# Substitutions in an antibody Fv against KhpA

The target is the RNA-binding protein KhpA from Clostridia, whose residues carry no prefix: MADLNKLLTDISRSIVDDPDGVTVTEISNENGTVCFELNVSENDVGKVIGRHGRIAKAIRMVMKAAASTEGKRVSVDIR

The starting Fv, with heavy (H:) and light (L:) chains each numbered sequentially: VH: QVQLQQSGAELVRPGTSVKISCKASGYYIQGLPIGWVKQRPGHGLEWIGDIIIVEGETNYNEKFKGKATLTADTSSSTAYMQLSSLTSEDSAVYFCATRLGPYVYWGQGTTLTVSS VL: DIQMTQSSSSFSVSLGDRTTITCKASEDIKNYLAWFQQKPGNAPRLLISGGSILITGVPSRFSGSGSGKDYTLSITSLQTEDVATYYCQQDYKRPYTFGGGTKLEIK

Folding the sequences together gives this model.
């Protein structure tokens, strides 16, 4: 029951100041890999990337774990 | 401010390997993809691949698999591209680049000359 | 891979004239399209992001338009400093491919 779009959206909305500015777009879903683009408000970019990229890394690790329960791989681009 | 500073020009012999560096300065930069681009005279621009420094995750253009190897060092905030089994076809200017929001930032370029 | 085709490899245009450079993608790229200017010896310079967003510091005589597969860079009132090679790039799906470039020259 891993709705990967909803999971990424919910995590991101929990971290940012402007939840309504969070958009998750499925760019592709091919060959067992789902690629998402995560957009946030300009003032929230730092919250989802984090110093030295540590928040982005954590988000990607959680998404990879969730995707693997479905036998899939996942990629997240933060824009 | 995002800044990408590349290593200097290289003159190398065919059949060898070379490693080009891209030092990335910026608060968020280690969580962003650092892309690599090849430019040969008269051949335009080719996207080679990218790497996220903090994670080491890579994506390659299939054309460059086996030719290019992307690595990173988090402590120095530096991305690397190694080019192997060099031929004259590898002589080019190589750029690193990254995107933050609507902006794209480029390194200054590294000229590689492969000469017998 | 998404193929990016620029309609001409070069143009000769008179100073002060308007010119357009077109870029066609092999599939819908959802406005994930950038235009770069490059002069010899320099890195590319970003002009337009997202198909139509003019980057701060780029002269207002540059504009971008288009959607789907078809995108256009427009330069009004051409200046001597606009002599350069212009590239489009899609950043929708990896690999993030470039158009072949268009060299702009003064008649």
């Amino acid at each position: 029951m891993a709705d990967l779009n909803k999971l990424l959206t919910d995590i991101s909305r929990s971290i940012v100041d402007d939840p309504d500015g969070v958009t998750v777009t499925e760019i592709s879903n091919e060959n067992g890999t789902v690629c998402f683009e995560l957009n946030v408000s300009e003032n929230d970019v730092g919250k989802v990337i984090g110093r030295h990229g540590r928040i982005a890394k954590a988000i990607r690790m959680v998404m990879k774990a969730a995707a693997s329960t479905e036998g899939k791989r996942v990629s997240v681009d933060i824009r | 401010q995002v800044q990408l500073q590349q290593s200097g020009a290289e003159l190398v012999r065919p059949g060898t390997s070379v490693k080009i560096s891209c030092k990335a300065s910026g608060y968020y930069i280690q969580g962003l993809p650092i892309g690599w681009v090849k430019q040969r005279p008269g051949h335009g621009l080719e996207w080679i691949g990218d790497i996220i420094i903090v994670e080491g995750e890579t994506n390659y253009n299939e054309k460059f698999k086996g030719k290019a190897t992307l690595t990173a060092d988090t402590s120095s905030s530096t991305a690397y591209m190694q080019l192997s089994s060099l031929t004259s076809e590898d002589s080019a200017v190589y750029f690193c680049a990254t995107r933050l929001g609507p902006y794209v930032y480029w390194g200054q370029g590294t000229t590689l000359t492969v000469s017998s | 891979d998404i193929q990016m085709t620029q309609s001409s490899s070069s143009f000769s245009v008179s100073l002060g004239d308007r010119t357009t450079i077109t870029c066609k993608a092999s599939e819908d790229i959802k406005n994930y399209l950038a235009w770069f200017q490059q002069k010899p010896g320099n890195a590319p310079r970003l002009l337009i992001s997202g198909g139509s967003i003019l980057i701060t510091g780029v002269p207002s005589r540059f504009s971008g338009s288009g959607s789907g597969k078809d995108y256009t860079l427009s330069i009004t009132s051409l200046q001597t400093e606009d002599v350069a090679t212009y590239y489009c790039q899609q950043d929708y799906k990896r690999p993030y491919t470039f158009g072949g470039g268009t060299k702009l020259e003064i008649k």

Every structure and effect on binding described here is a computed prediction, presumably a reasonable guess, but never a measurement.

## 1. H:G31->N

Problem. H:G31 in CDR-H1 hydrogen-bonds through its backbone to R60, on a target helix. What happens when it becomes asparagine?

Solution. The modelled interface deteriorates sharply, and the starting design remains the incumbent. The mutant cannot be placed reliably on the target. A backbone this close to the helix may leave little room for a side chain.

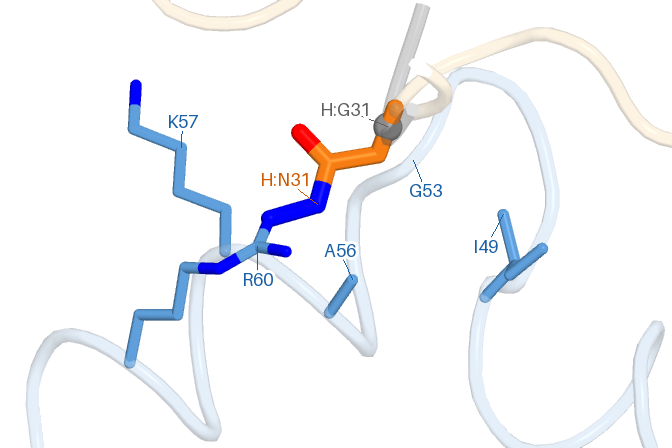
H:G31->N near I49, G53 and R60, with the old side chain gray, the new one orange and target residues blue. The close-ups each come from a single predicted structure, whose polar contacts are dashed; the text counts only contacts that most of the models share.

## 2. H:E55->L/L:Y96->V

Problem. H:E55 in CDR-H2 lies against K57 and R60, forming a salt bridge with the latter. L:Y96 in CDR-L3 hydrogen-bonds to D77. How do two aliphatic replacements fare?

Solution. The modelled interface deteriorates, so neither is kept. No dependable pose emerges. Both substitutions remove polar groups facing charged partners, but their effects cannot be separated.

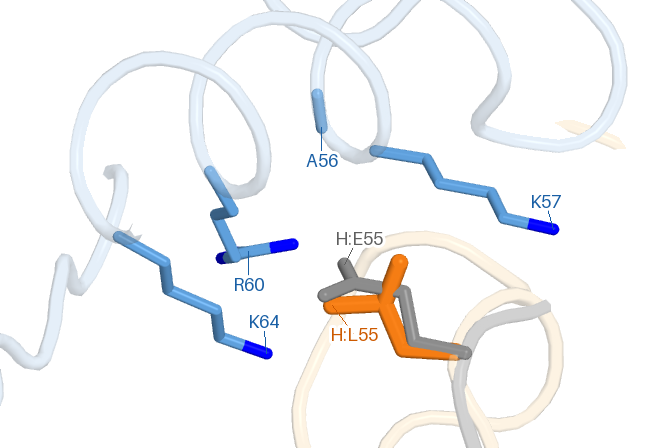
H:E55->L laid onto the incumbent's pose, near K57, R60 and K64.

## 3. H:E57->N

Problem. H:E57 in CDR-H2 forms a salt bridge with K64. Can a neutral amide stand in?

Solution. The modelled interface deteriorates and the incumbent stays. The mutant's placement is uncertain. Asparagine is shorter and uncharged, so it probably cannot replace the pairing with lysine.

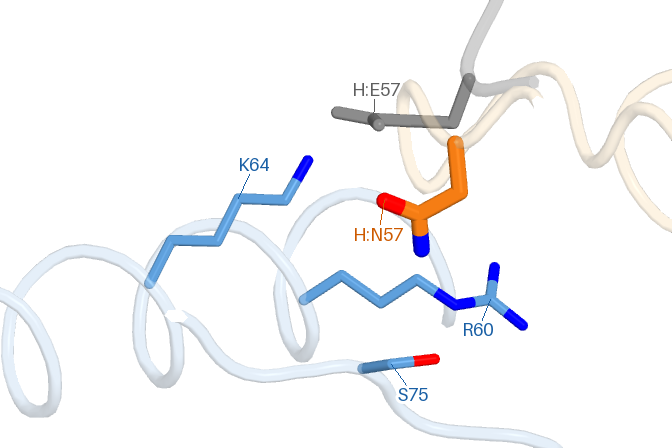
H:E57->N laid onto the incumbent's pose, near R60, K64 and S75.

## 4. H:V54->Y

Problem. H:V54 in CDR-H2 rests against G53 and K57. What does a large aromatic ring do here?

Solution. With tyrosine, the modelled interface deteriorates, and valine is retained. The prediction settles on no trustworthy arrangement. Since G53 has no side chain, valine sits near the target's backbone, where a ring may not fit.

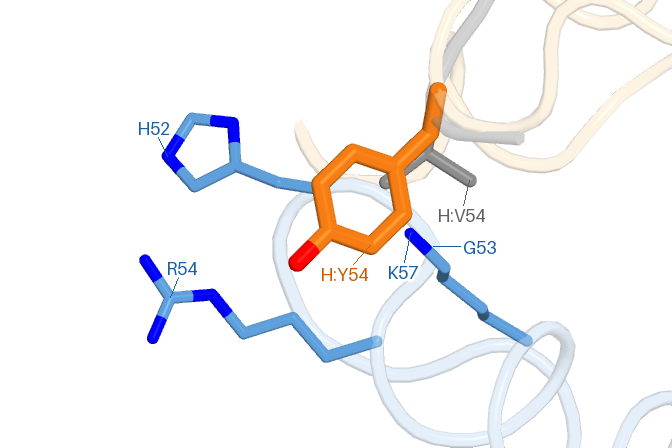
H:V54->Y near H52, G53, R54 and K57.

## 5. L:Y32->R

Problem. L:Y32 in CDR-L1 hydrogen-bonds to E37, on a target strand, and leans on both E37 and R79. How does arginine fare between an acid and a base?

Solution. The modelled interface improves, and this mutant becomes the incumbent. L:R32 forms a salt bridge with E37. It also brings positive charge close to R79, but the new pairing apparently outweighs that repulsion.

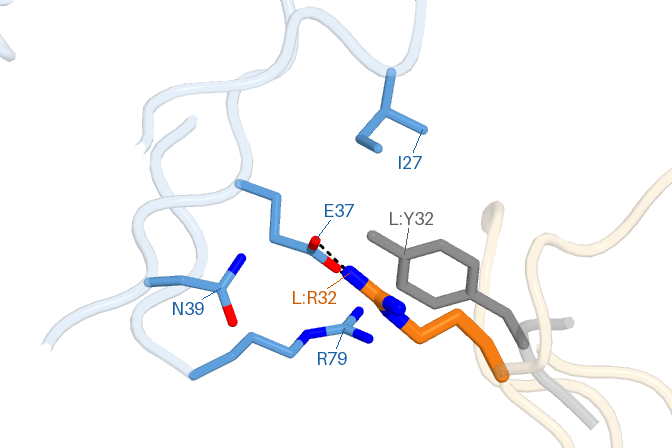
L:Y32->R near I27, E37, N39 and R79.

## 6. L:K93->E

Problem. L:K93 in CDR-L3 packs against I27. What follows from reversing its charge?

Solution. A large deterioration of the modelled interface follows, so lysine stays. Glutamate keeps no consistent contact with the target. Lysine's longer hydrocarbon stem probably suits isoleucine better, and a carboxylate may be unwelcome near this acid-rich sheet.

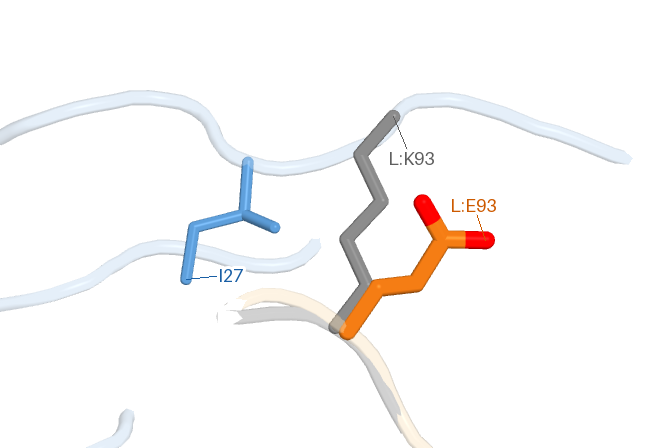
L:K93->E beside I27.

## 7. H:Y28->S/L:Y96->H

Problem. H:Y28 in CDR-H1 covers G46, I49 and G50, while L:Y96 hydrogen-bonds to D77. What happens when both tyrosines shrink?

Solution. The modelled interface is essentially unchanged, and the incumbent stands. H:S28 touches only I49, and L:H96 has no stable partner. Meanwhile, H:Y27 gains contact with G50 and a hydrogen bond to the backbone of R51, which may offset the losses.

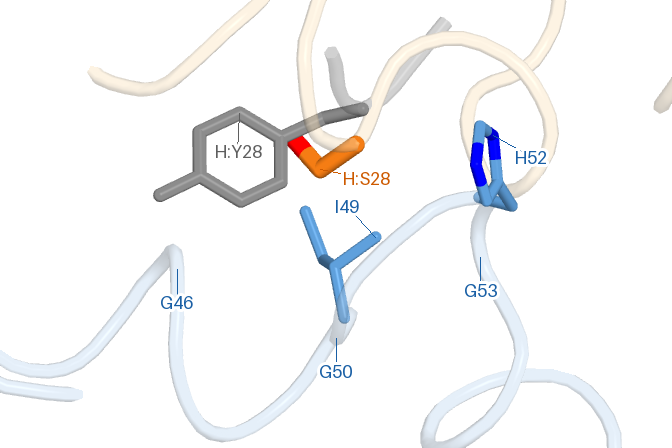
H:Y28->S near G46, I49 and G50.

## 8. H:L100->F

Problem. H:L100 in CDR-H3 only grazes the helix residues V45 and I49. What does phenylalanine change?

Solution. The modelled interface holds level, so the substitution is not carried forward. The ring does pack against both residues, as suits a hydrophobic patch. The contacts do not explain why this brings no gain.

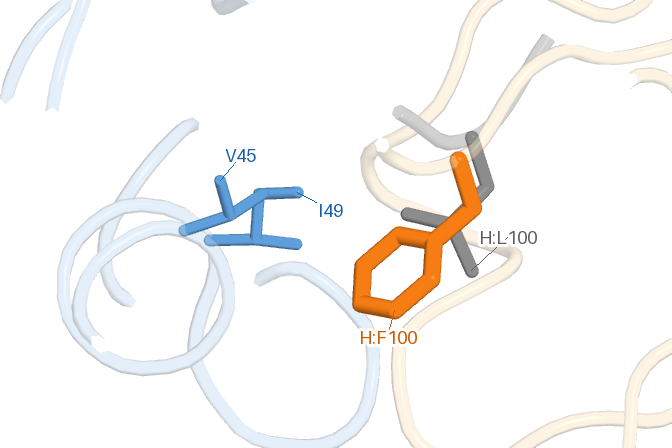
H:L100->F beside V45 and I49.

## 9. H:L32->Y

Problem. In the incumbent, H:L32 in CDR-H1 makes only slight contact with I49. How does tyrosine fare?

Solution. The modelled interface deteriorates badly, and leucine remains. No reliable pose is found. The larger, hydroxyl-tipped side chain may crowd the interface or disturb its own loop; slight contact need not mean spare room.

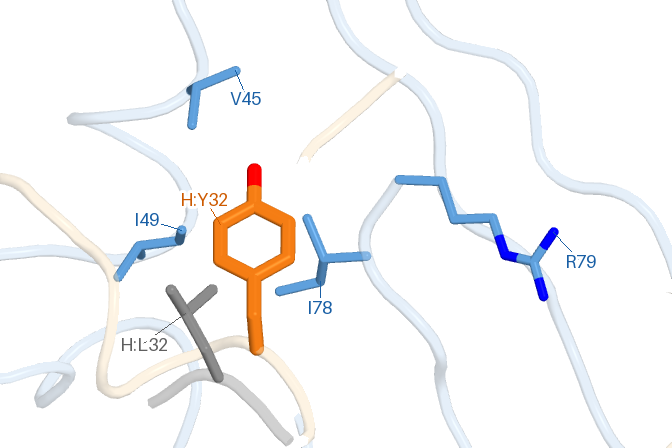
H:L32->Y near V45, I49, I78 and R79.

## 10. H:Y27->G/H:G31->A

Problem. In CDR-H1, H:Y27 lies against R51 and shares a backbone hydrogen bond with H52, while H:G31 bonds to R60. What if one loses its side chain and the other gains a methyl group?

Solution. The pair is dropped, as the modelled interface deteriorates greatly. H:G27 loses its hold on the target, whereas H:A31 keeps the R60 bond and touches I49. H:Y28 trades G50 for V45, H:Q30 leaves H52, and H:V54 leaves K57. The loops seem to shift, and either substitution could be responsible.

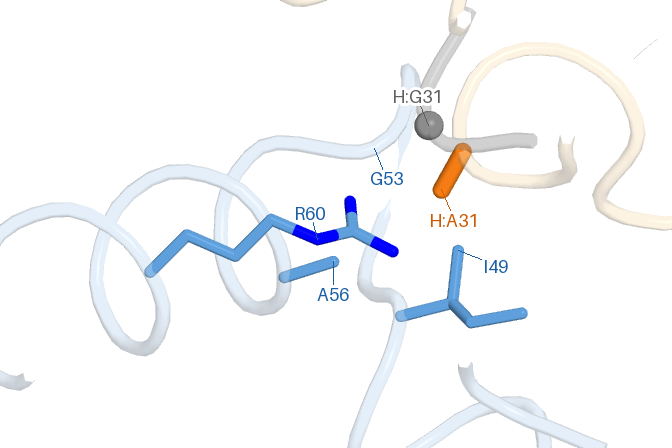
H:G31->A near I49, G53, A56 and R60.

## 11. H:E55->D

Problem. In the incumbent, H:E55 packs against K57 and R60 and forms salt bridges with R60 and K64. What does shortening it by one carbon do?

Solution. The modelled interface improves, making this the new incumbent. H:D55 keeps only the packing against K57, so the contacts do not explain the gain. Those salt bridges appear dispensable, although a compact acid may still suit this basic helix.

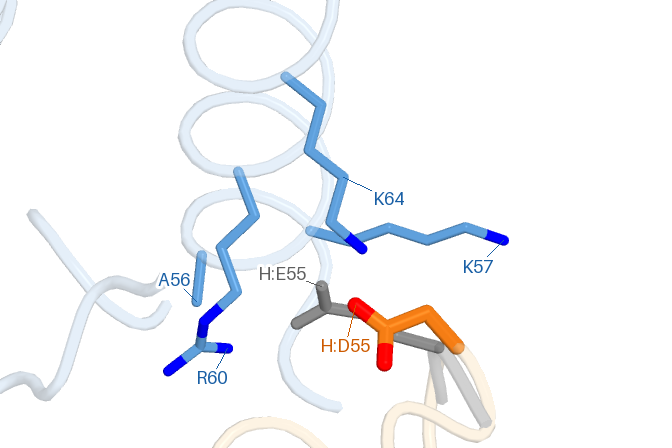
H:E55->D near K57, R60 and K64.

## 12. L:Y96->L

Problem. L:Y96 now hydrogen-bonds to both D77 and R79. Can leucine take its place?

Solution. The modelled interface deteriorates, and tyrosine is kept. Leucine makes no lasting target contact, and the bond from H:G31 to R60 also disappears. Histidine in mutant 7 lost the D77 bond without an overall cost, so a polar ring may matter as well, though that mutant carried a second substitution.

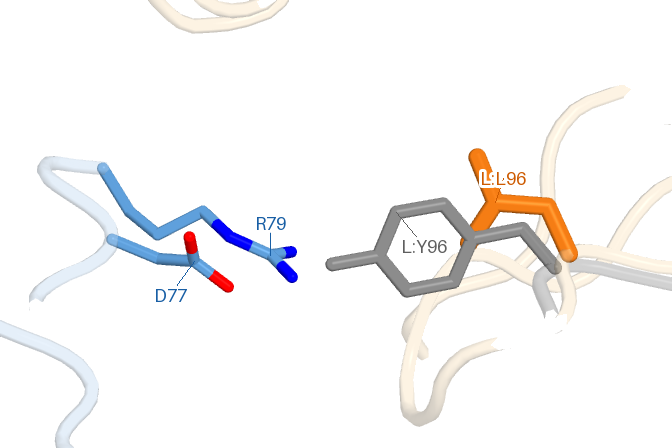
L:Y96->L beside D77 and R79.

## 13. L:Y92->I

Problem. L:Y92 in CDR-L3 rests on I27. How does one isoleucine fare against another?

Solution. This mutant is set aside because the modelled interface deteriorates. L:I92 scarcely reaches I27, and L:Y96 loses its hydrogen bond to R79. The ring's reach and breadth probably matter more than hydrophobicity alone.

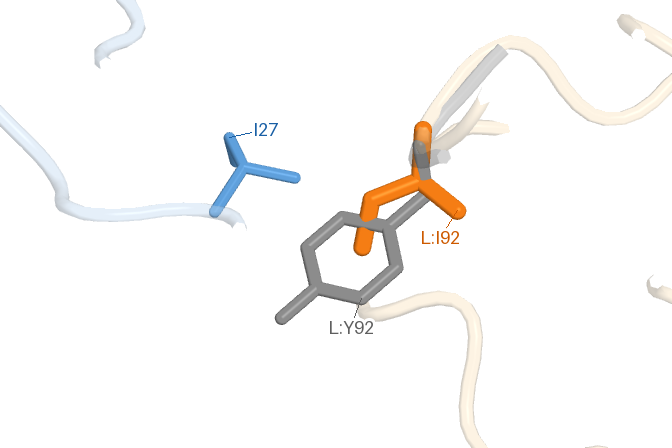
L:Y92->I beside I27.

## 14. L:D91->R

Problem. L:D91 in CDR-L3 holds R79 through a salt bridge and a backbone hydrogen bond. What does arginine do here?

Solution. The modelled interface deteriorates steeply, leaving the incumbent in place. The backbone bond survives, but the salt bridge is gone. A bulky positive side chain replaces the countercharge to R79, with L:R32 already nearby, which likely accounts for the loss.

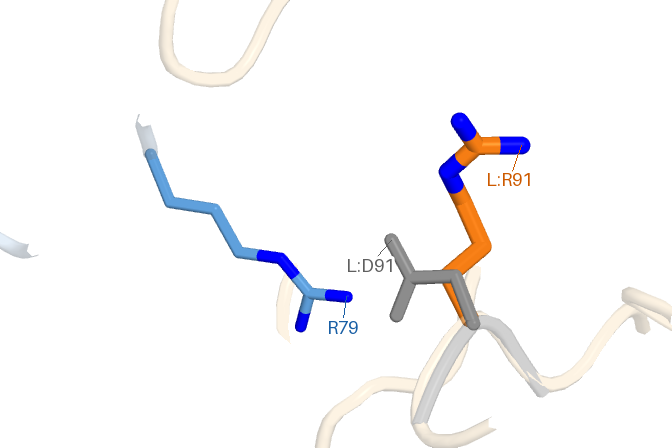
L:D91->R beside R79.

## 15. H:Y28->W

Problem. H:Y28 spans G46, I49 and G50. What difference does a larger ring make?

Solution. There is little change in the modelled interface, and tyrosine stays. Tryptophan packs against G46 and I49 but not G50. Together with mutant 7, this suggests a position tolerant of different sizes.

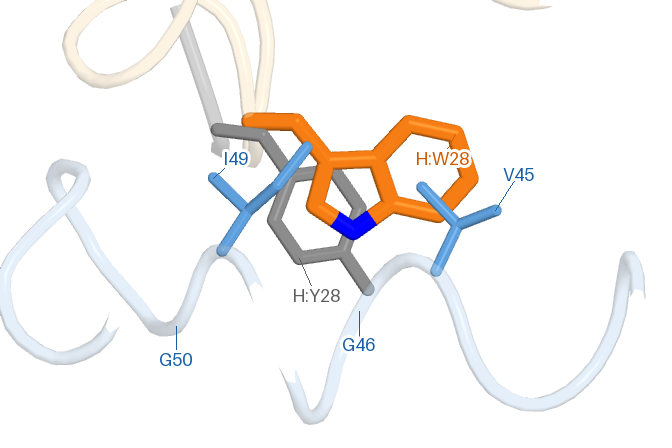
H:Y28->W near V45, G46, I49 and G50.

## 16. H:R99->L/L:R94->A

Problem. H:R99 in CDR-H3 sits close to the like-charged R79, and L:R94 in CDR-L3 forms a salt bridge with D77. What is the net effect of removing both charges?

Solution. The modelled interface deteriorates severely, so both arginines remain. The mutant has no well-defined pose. Losing the D77 pairing may outweigh any relief from repulsion, but H:R99 could also support its loop; neither substitution is tested alone.

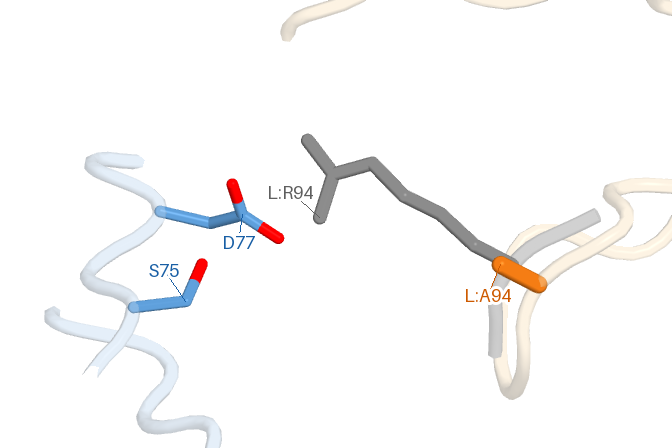
L:R94->A laid onto the incumbent's pose, near S75 and D77.

## 17. H:G101->R/H:P102->D

Problem. Neither H:G101 nor H:P102 in CDR-H3 makes consistent contact with the target. What happens when they take opposite charges?

Solution. The modelled interface improves, and both substitutions enter the incumbent. H:R101 forms a salt bridge with E42, hydrogen-bonds to the backbones of V40 and R79, and packs against V45 and R79. H:D102 has no regular target partner. Arginine's reach and several hydrogen-bond donors plausibly drive the gain, but replacing proline may also reshape the loop, so the credit belongs to the pair.

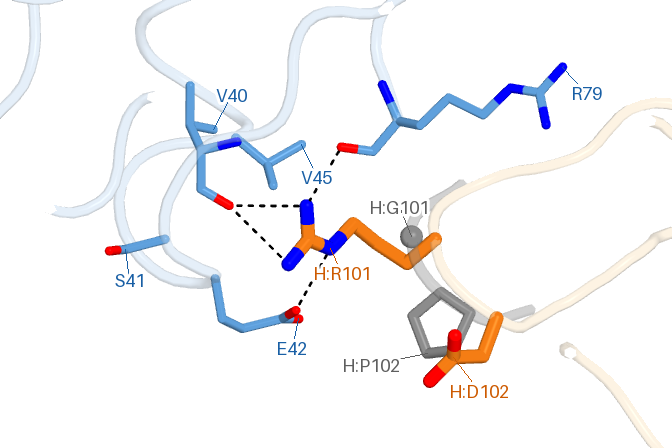
H:G101->R/H:P102->D near V40, E42, V45 and R79.

## What the predictions favor

The best design combines L:Y32->R, H:E55->D and H:G101->R/H:P102->D. Its modelled interface is greatly improved over the start and is predicted with confidence.

Its sequence is: VH: QVQLQQSGAELVRPGTSVKISCKASGYYIQGLPIGWVKQRPGHGLEWIGDIIIVDGETNYNEKFKGKATLTADTSSSTAYMQLSSLTSEDSAVYFCATRLRDYVYWGQGTTLTVSS VL: DIQMTQSSSSFSVSLGDRTTITCKASEDIKNRLAWFQQKPGNAPRLLISGGSILITGVPSRFSGSGSGKDYTLSITSLQTEDVATYYCQQDYKRPYTFGGGTKLEIK

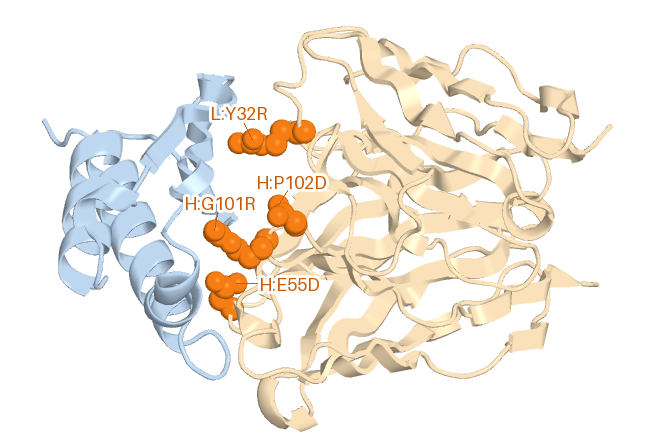
The whole final complex, with the target pale blue, the binder pale orange and side chains that differ from the start as orange spheres.

Around the target's strands and terminal R79, the predictions favor matched charges: L:R32 for E37, L:R94 for D77 and L:D91 for R79. H:R101, introduced with H:D102, extends this pattern to E42. L:Y96 adds hydrogen bonds to D77 and R79, while the ring of L:Y92 and the long side chain of L:K93 cover I27.

Along the basic helix, they favor a short acid at H:55, glutamate at H:57 for K64, and compact residues close to the target, namely H:G31 and H:V54. H:Y27 and H:Q30 hold the loop at R51 and H52. H:28 and H:100 accept larger rings near I49 without predicted benefit.

The changes to avoid are tyrosine at H:32 or H:54, asparagine at H:31 or H:57, charge reversal at L:91 or L:93, and aliphatic replacements for L:Y92 or L:Y96. Stripping out H:Y27 or L:R94 also looks risky, though each is tested only alongside another substitution.